Single-residue swaps in a nanobody modelled against a Cryptosporidium TPR repeat protein

Target sequence: MPDKDKEIKVLKMQLDSNLSIAYLKLQDYPNAIHYANKALEYESNNLKALHHKCIALFELSEYKQCVECADIALKVEPNNVVFKKVRYNALLKQKQYISKSKKIVSCTI

Starting nanobody (VHH) sequence: QVQLQESGGGLVQAGGSLRLSCAASGRTSGINVMAWFRQTPGKEREFVAAIALILGETLYADSVKGRLTISRGNAKNTVSLQMNVLKPDDTAVYYCAAMSLSGPDDAVYWGQGTQVTVSS

The two are predicted to dock like this:
Amino acid sequence: MPDKDKEIKVLKMQLDSNLSIAYLKLQDYPNAIHYANKALEYESNNLKALHHKCIALFELSEYKQCVECADIALKVEPNNVVFKKVRYNALLKQKQYISKSKKIVSCTI
Amino acid sequence: QVQLQESGGGLVQAGGSLRLSCAASGRTSGINVMAWFRQTPGKEREFVAAIALILGETLYADSVKGRLTISRGNAKNTVSLQMNVLKPDDTAVYYCAAMSLSGPDDAVYWGQGTQVTVSS
Repeated sequence: MPDKDKEIKVLKMQLDSNLSIAYLKLQDYPNAIHYANKALEYESNNLKALHHKCIALFELSEYKQCVECADIALKVEPNNVVFKKVRYNALLKQKQYISKSKKIVSCTI
Repeated sequence: QVQLQESGGGLVQAGGSLRLSCAASGRTSGINVMAWFRQTPGKEREFVAAIALILGETLYADSVKGRLTISRGNAKNTVSLQMNVLKPDDTAVYYCAAMSLSGPDDAVYWGQGTQVTVSS
């Protein structure tokens, strides 16, 4: 009985993770994040779901959240080069975004 | 590579039923989920239903619960979508998808789509 409940939970997590990947391939980043988060409700340290979420957040220019997402994954695997790269690129974009925003505000005032 | 062949689309009056089928062929050994998505002109492709092939666990979009049923077909790596009480809003191209979660590869394969048209 308990083993069957664990199997169903894993299958539901796998379905949500597959939907996240499918929406990433469709470039529907809000839905990719939604289903990645549903998978993370089952297993908060799931590196595949965290990676899908990082990709989608980066493409939505949500760089702060992308860094936070990558940091969760790096607590699990500190030497994971994929998450190190994503984190670095998101921090770089965050710096560029802040610099752009200061220029735009300066020009309009 | 994986090839997907949809069938069963067509024209039906509102309140009617259709049954879509999809068969996966090729290198299918890693496929563990099959799903249906749909797309109307000018809109994003949206999830409809999915099934885990080994144990038969299903997931549905809220918009289709109770009307559409995904099931495994008679042949290996075949799924169907039974569509009941069809509405004009169900008019779309329906795409079959096959997915793998196992291993390091995130693979999603799409069919060419089958048109479903629901007339009022």

The site on this TPR repeat protein was mostly helical. Target residues Glu7 to Leu26 presented leucine-rich nonpolar surface interspersed with polar and charged groups, and Lys48 and His52 lay alongside. The starting binder met this surface with its three CDR loops and several framework residues. Numbering runs sequentially along each chain rather than by an antibody scheme.

All structures and outcomes here were computed, and no affinity was measured. Each variant carried one swap in the binder and was compared with the baseline, the best design up to that point.

Owing to Met99Val in CDR3, the complex was predicted to weaken. Met99 had rested against target Asn18, whereas the valine variant could not be placed reliably on the target. A short, branched side chain may not reach as methionine does, but no new contacts were available to check this.

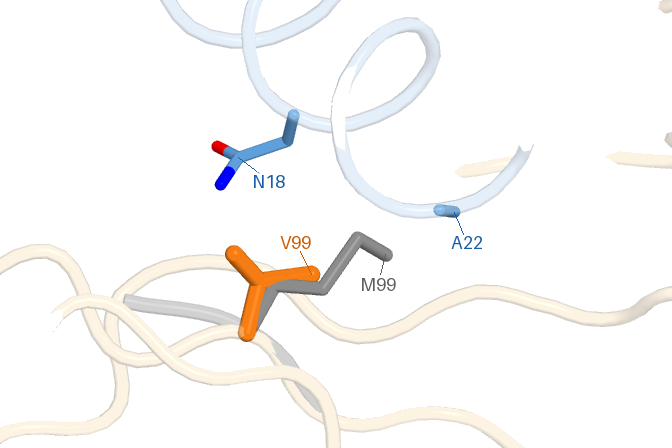
Met99Val near target Asn18 and Ala22, with the variant laid onto the earlier pose; in all close-ups the old side chain is gray, the new one orange and the target blue. These views use one predicted model apiece and draw its polar contacts as dashes; the description keeps to bonds found in a majority of the models.

By the model's reckoning, the Met99Gln variant bound about as well as the baseline. Glutamine, similar in length to methionine, kept the contact with target Asn18 and added hydrogen bonds to that residue, including to its backbone. Meanwhile, binder Leu101 lost touch with Asn18, and binder Asp106 lost its hydrogen bond to target His52. Gains and losses may have cancelled, and Met99 was retained.

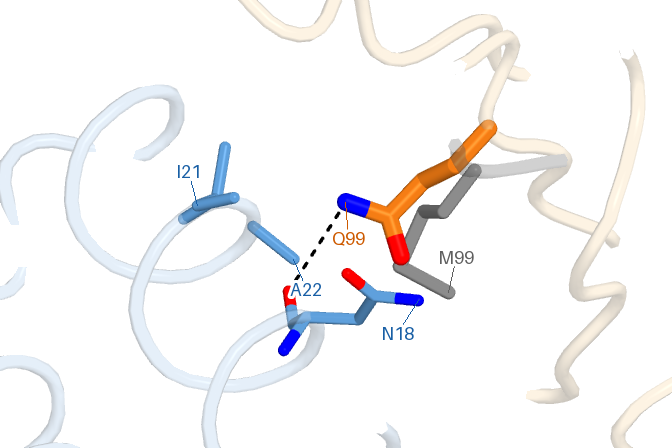
Met99Gln with target Asn18, Ile21 and Ala22.

When Val108Ile was applied to CDR3, predicted binding stayed essentially flat. Valine had lain against target Ile21, Ala22 and Lys25. Isoleucine kept only the last two, and the bond from binder Asp106 to target His52 disappeared. The extra carbon appeared to be tolerated without benefit, so valine stayed.

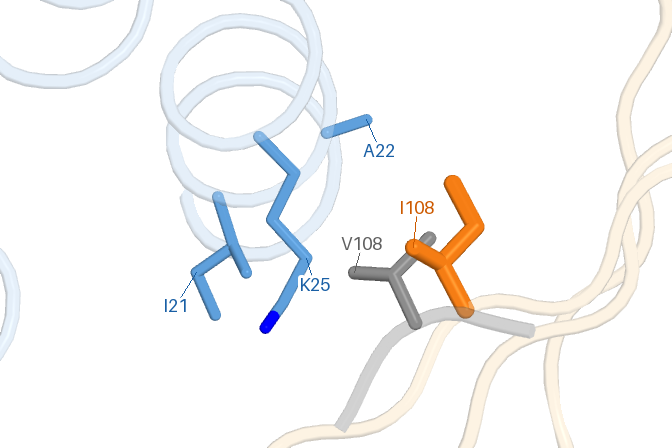
Val108Ile with target Ile21, Ala22 and Lys25.

The Val108Asp variant, built from the same baseline, was the weaker binder in the prediction. No dependable bound arrangement emerged. Although target Lys25 offered a positive charge nearby, valine had also covered Ile21 and Ala22, and burying a carboxylate against such nonpolar groups would probably be costly.

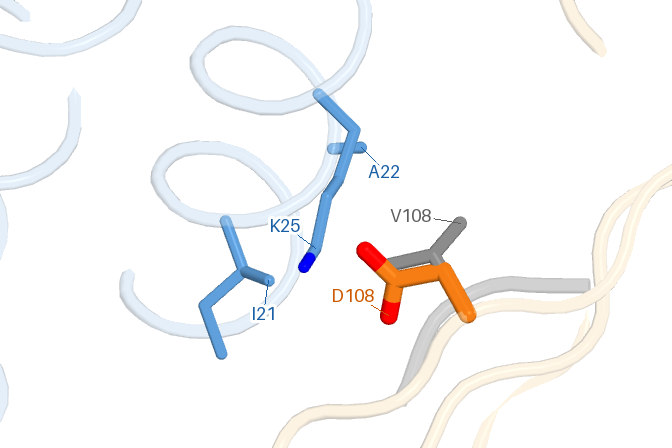
Val108Asp near target Ile21, Ala22 and Lys25, with the variant laid onto the earlier pose.

Assessed next, Gly103Trp in CDR3 outperformed the baseline in the model. Glycine had offered only a backbone hydrogen bond to target Lys48. In its place, tryptophan leaned on Lys48 and His51 and formed a hydrogen bond with His51, while the backbone of binder Thr58 gained one to target Lys12. The large indole ring probably covered surface that glycine had left unused. Trp103 entered the baseline.

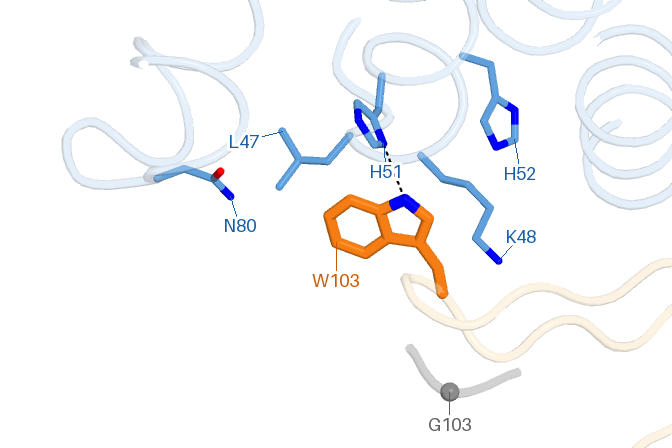
Gly103Trp with target Leu47, Lys48, His51, His52 and Asn80, with the old binder laid onto the new pose.

For Val33Asn in CDR1, the computed consequence was improved binding. Valine had touched target Leu15 and Asn18. Asparagine kept the Leu15 contact and made a hydrogen bond to Asn18, plausibly giving that polar amide a more suitable partner. The gain came even though binder Glu57 lost contact with Leu15 and the new Thr58 bond vanished. Asn33 was carried forward.

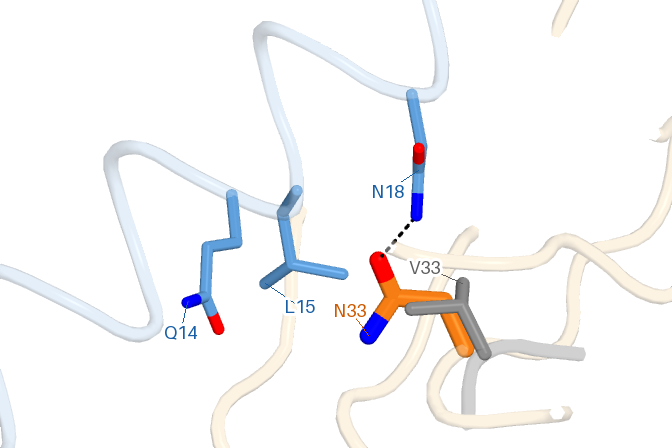
Val33Asn with target Gln14, Leu15 and Asn18.

With Asn33Ile, the modelled complex weakened. Isoleucine touched both target Leu15 and Asn18, and the bond from binder Thr58 to target Lys12 returned, but the hydrogen bond to Asn18 was gone. Nonpolar contact seemed a poor substitute for it, and Asn33 remained.

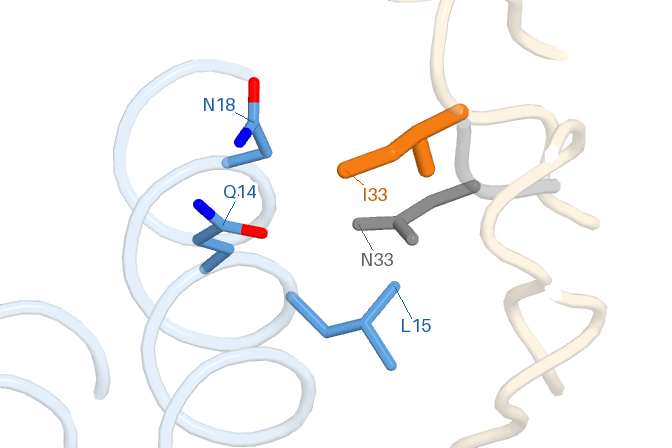
Asn33Ile with target Gln14, Leu15 and Asn18.

The model rated the Ala52Asn variant, altered in CDR2, a much weaker binder than the baseline. Both residues only grazed target Leu11 and Leu15, but other contacts shifted. Binder Asn33 lost target Leu15, binder Leu55 lost target Glu7, and binder Leu101 moved from target Gln14 to Asn18. A larger, polar group beside two leucines may have unsettled the surrounding loops. Alanine was kept.

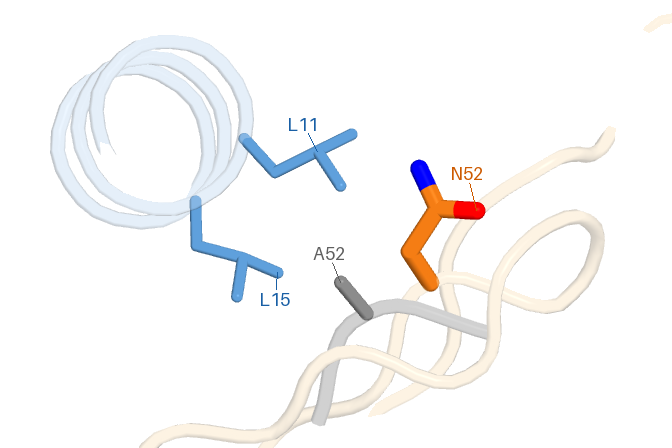
Ala52Asn with target Leu11 and Leu15.

When Ile51Gln was introduced, also in CDR2, predicted binding went down. Either side chain made only marginal contact with target Leu15, and the sole change elsewhere was a new contact between binder Glu57 and that leucine. The contacts did not explain the loss, though Ile51 may help support the nanobody's own fold. The baseline was unchanged.

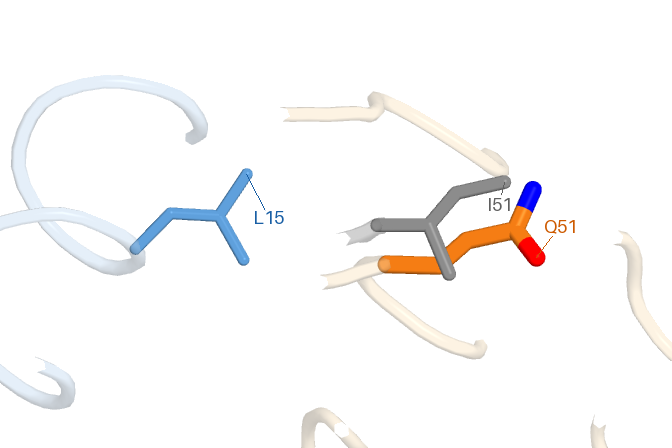
Ile51Gln with target Leu15.

Built from that baseline, the Asp106Glu variant was computed to be the stronger binder. Aspartate at this CDR3 position had touched target Ile21, formed a salt bridge with Lys48 and hydrogen bonded to His52. Glutamate preserved all of this and also lay against Lys48 and His52. Its additional methylene probably allowed a closer fit with the same charge. Glu106 was adopted.

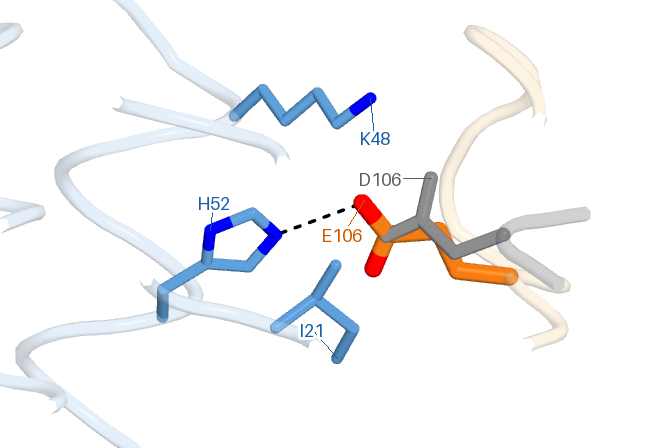
Asp106Glu with target Ile21, Lys48 and His52.

On assessment, Glu57Ile in CDR2 was predicted to outperform the baseline. Glutamate had contacted target Leu11 and Lys12 and formed a salt bridge with the lysine. Isoleucine gave up the bridge, kept both contacts and reached target Ile8, while binder Trp110 lost touch with target Ala22. Covering the nonpolar patch was apparently worth more than the charge pair. Ile57 joined the baseline.

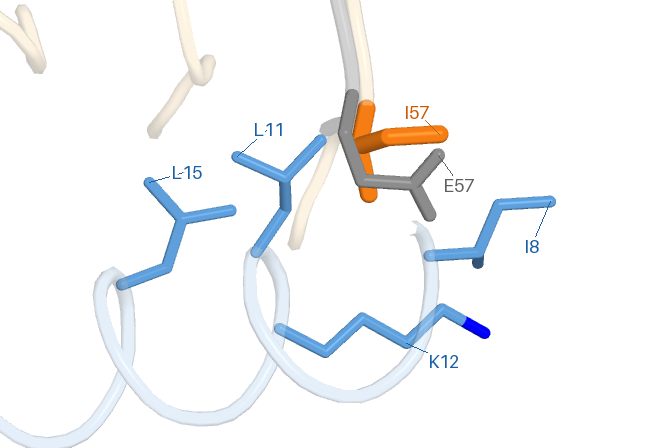
Glu57Ile with target Ile8, Leu11, Lys12 and Leu15.

For the reversion Asn33Val, modelled binding worsened sharply. Valine touched target Leu15 but could not replace the hydrogen bond to Asn18. The backbone of binder Ser100 also lost its bond to Asn18, binder Ala52 lost target Leu15, and binder Leu101 shifted from target Gln14 to Asn18. This suggested that Asn33, which was retained, helped organize the neighbouring contacts.

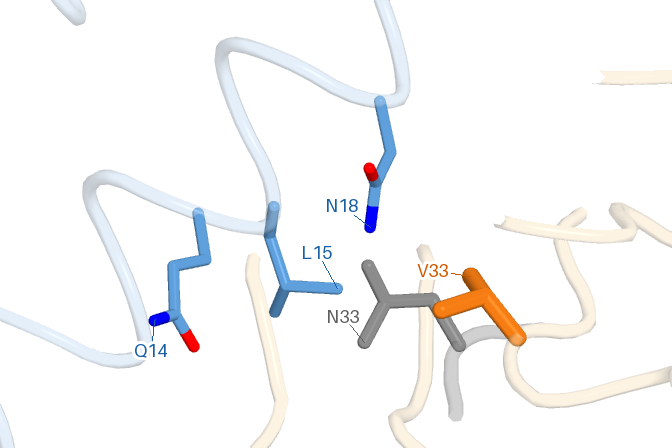
Asn33Val with target Gln14, Leu15 and Asn18.

As a result of Leu55Ile in CDR2, the predicted complex weakened greatly. Leucine had spanned target Glu7 and Leu11, whereas isoleucine reached only Leu11. Binder Ala52, Ser100 and Leu101 also lost their respective contacts with target Leu15, Asn18 and Gln14. Because the two residues are isomers, shape was the likely cause, with branching nearer the backbone perhaps altering how the loop sat. Leu55 stayed.

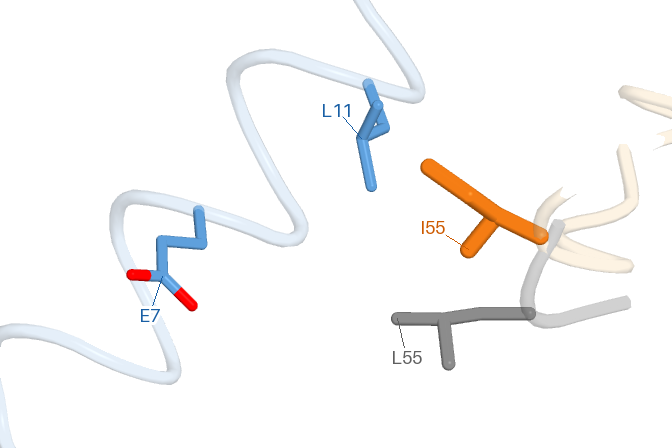
Leu55Ile with target Glu7 and Leu11.

According to the model, the Trp103Ser variant bound far more weakly than the baseline. By this stage tryptophan lay against target Leu47, Lys48, His51 and Phe83 and still hydrogen bonded to His51. Serine made no lasting contact, binder Pro104 lost target Val82, and binder Ser100 lost its bond to target Asn18. A new bond from binder Asn32 to Asn18 evidently did not compensate, and the swap was discarded.

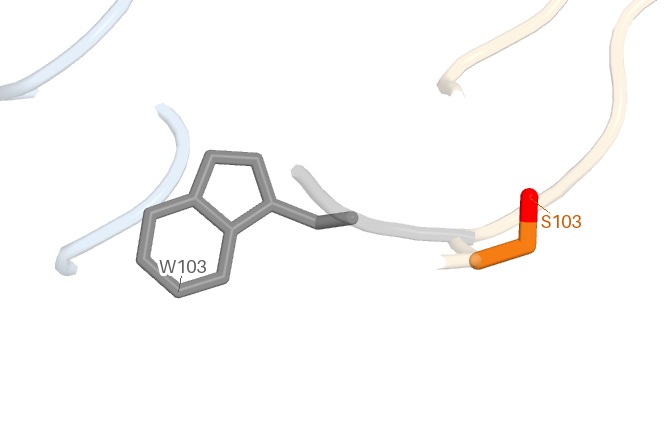
Trp103Ser, with the old binder laid onto the new pose and no target residue close enough to be drawn.

When Trp103Gly restored the original residue, computed binding fell steeply. Glycine only brushed target Lys48. The Ser100 and Pro104 contacts were again lost, as was a backbone hydrogen bond between binder Glu106 and target Lys25. Taken with the serine result, this suggested that the bulky ring both supplied contacts and steadied CDR3. Trp103 was kept.

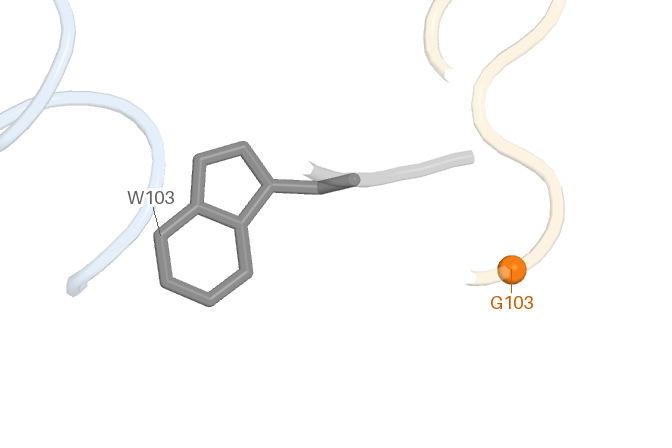
Trp103Gly, with the old binder laid onto the new pose and no target residue near enough to be shown.

The Glu106Asp variant, made from the same baseline, was the weaker binder by prediction. Aspartate retained the contact with target Ile21, the salt bridge to Lys48 and the hydrogen bond to His52, but lost the close fit against the latter two and the backbone bond with Lys25. Binder Asn33 gained contact with target Asn18, and binder Ser100 a backbone bond to Lys48. With charge unchanged, length again seemed to matter, and Glu106 remained.

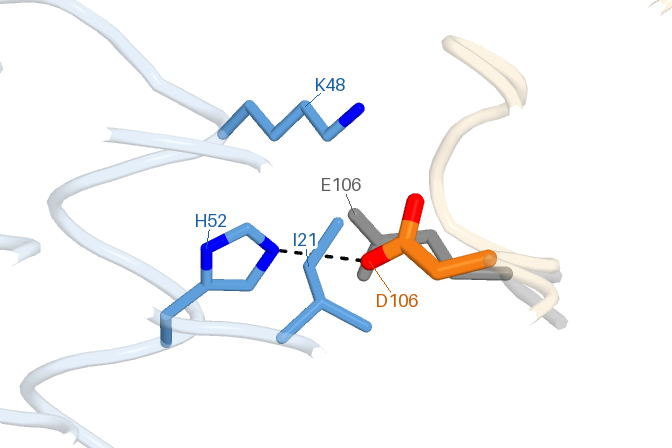
Glu106Asp with target Ile21, Lys48 and His52.

Assessed in turn, Asn33Leu fell far short of the baseline in the model. Leucine touched target Leu15 and Asn18 but lacked asparagine's hydrogen bond. Binder Leu101 gained contact with Asn18, while CDR2 residues Ala52, Leu55 and Ile57 lost target Leu15, Glu7 and Ile8, respectively. Leucine resembles asparagine in outline, so the missing amide was the probable cause. The swap was not kept.

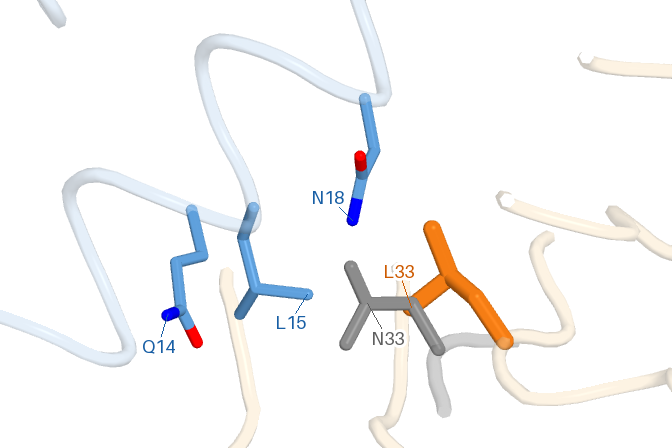
Asn33Leu with target Gln14, Leu15 and Asn18.

The best design overall combined Val33Asn, Glu57Ile, Gly103Trp and Asp106Glu. It was predicted to bind far better than the starting nanobody, with a confidently modelled interface.

Final sequence: QVQLQESGGGLVQAGGSLRLSCAASGRTSGINNMAWFRQTPGKEREFVAAIALILGITLYADSVKGRLTISRGNAKNTVSLQMNVLKPDDTAVYYCAAMSLSWPDEAVYWGQGTQVTVSS

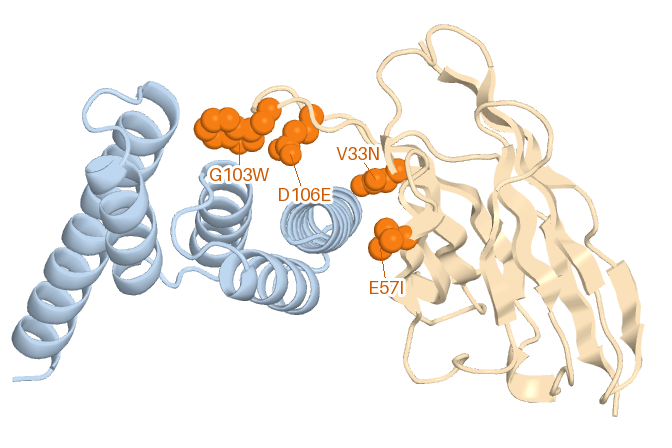
The whole final complex, with the target pale blue, the binder pale orange and side chains that differ from the start as orange spheres.

For this target, the predictions favored nonpolar coverage combined with well-placed polar partners. In CDR3, they favored a large aromatic residue, tryptophan, at 103 against target Leu47, Lys48, His51 and Phe83, and glutamate at 106 to fit against Lys48 and His52. In CDR1, asparagine at 33 supplied a hydrogen bond to target Asn18. In CDR2, leucine at 55 and isoleucine at 57 covered the patch around target Leu11, supported by a small alanine at 52. Position 99 accepted methionine or glutamine, and 108 accepted valine or isoleucine. Binder framework residues Phe37, Arg45, Phe47 and Trp110 together covered target Leu19, Ala22, Tyr23 and Leu26, but were never varied.

The predictions disfavored aliphatic side chains at binder position 33, polar replacements at 51 and 52, branching near the backbone at 55 and 99, small residues at 103, a shorter acid at 106 and a negative charge at 108. They also favored nonpolar contact over a salt bridge at 57, so a charge pair need not be preserved where a nonpolar patch lies within reach.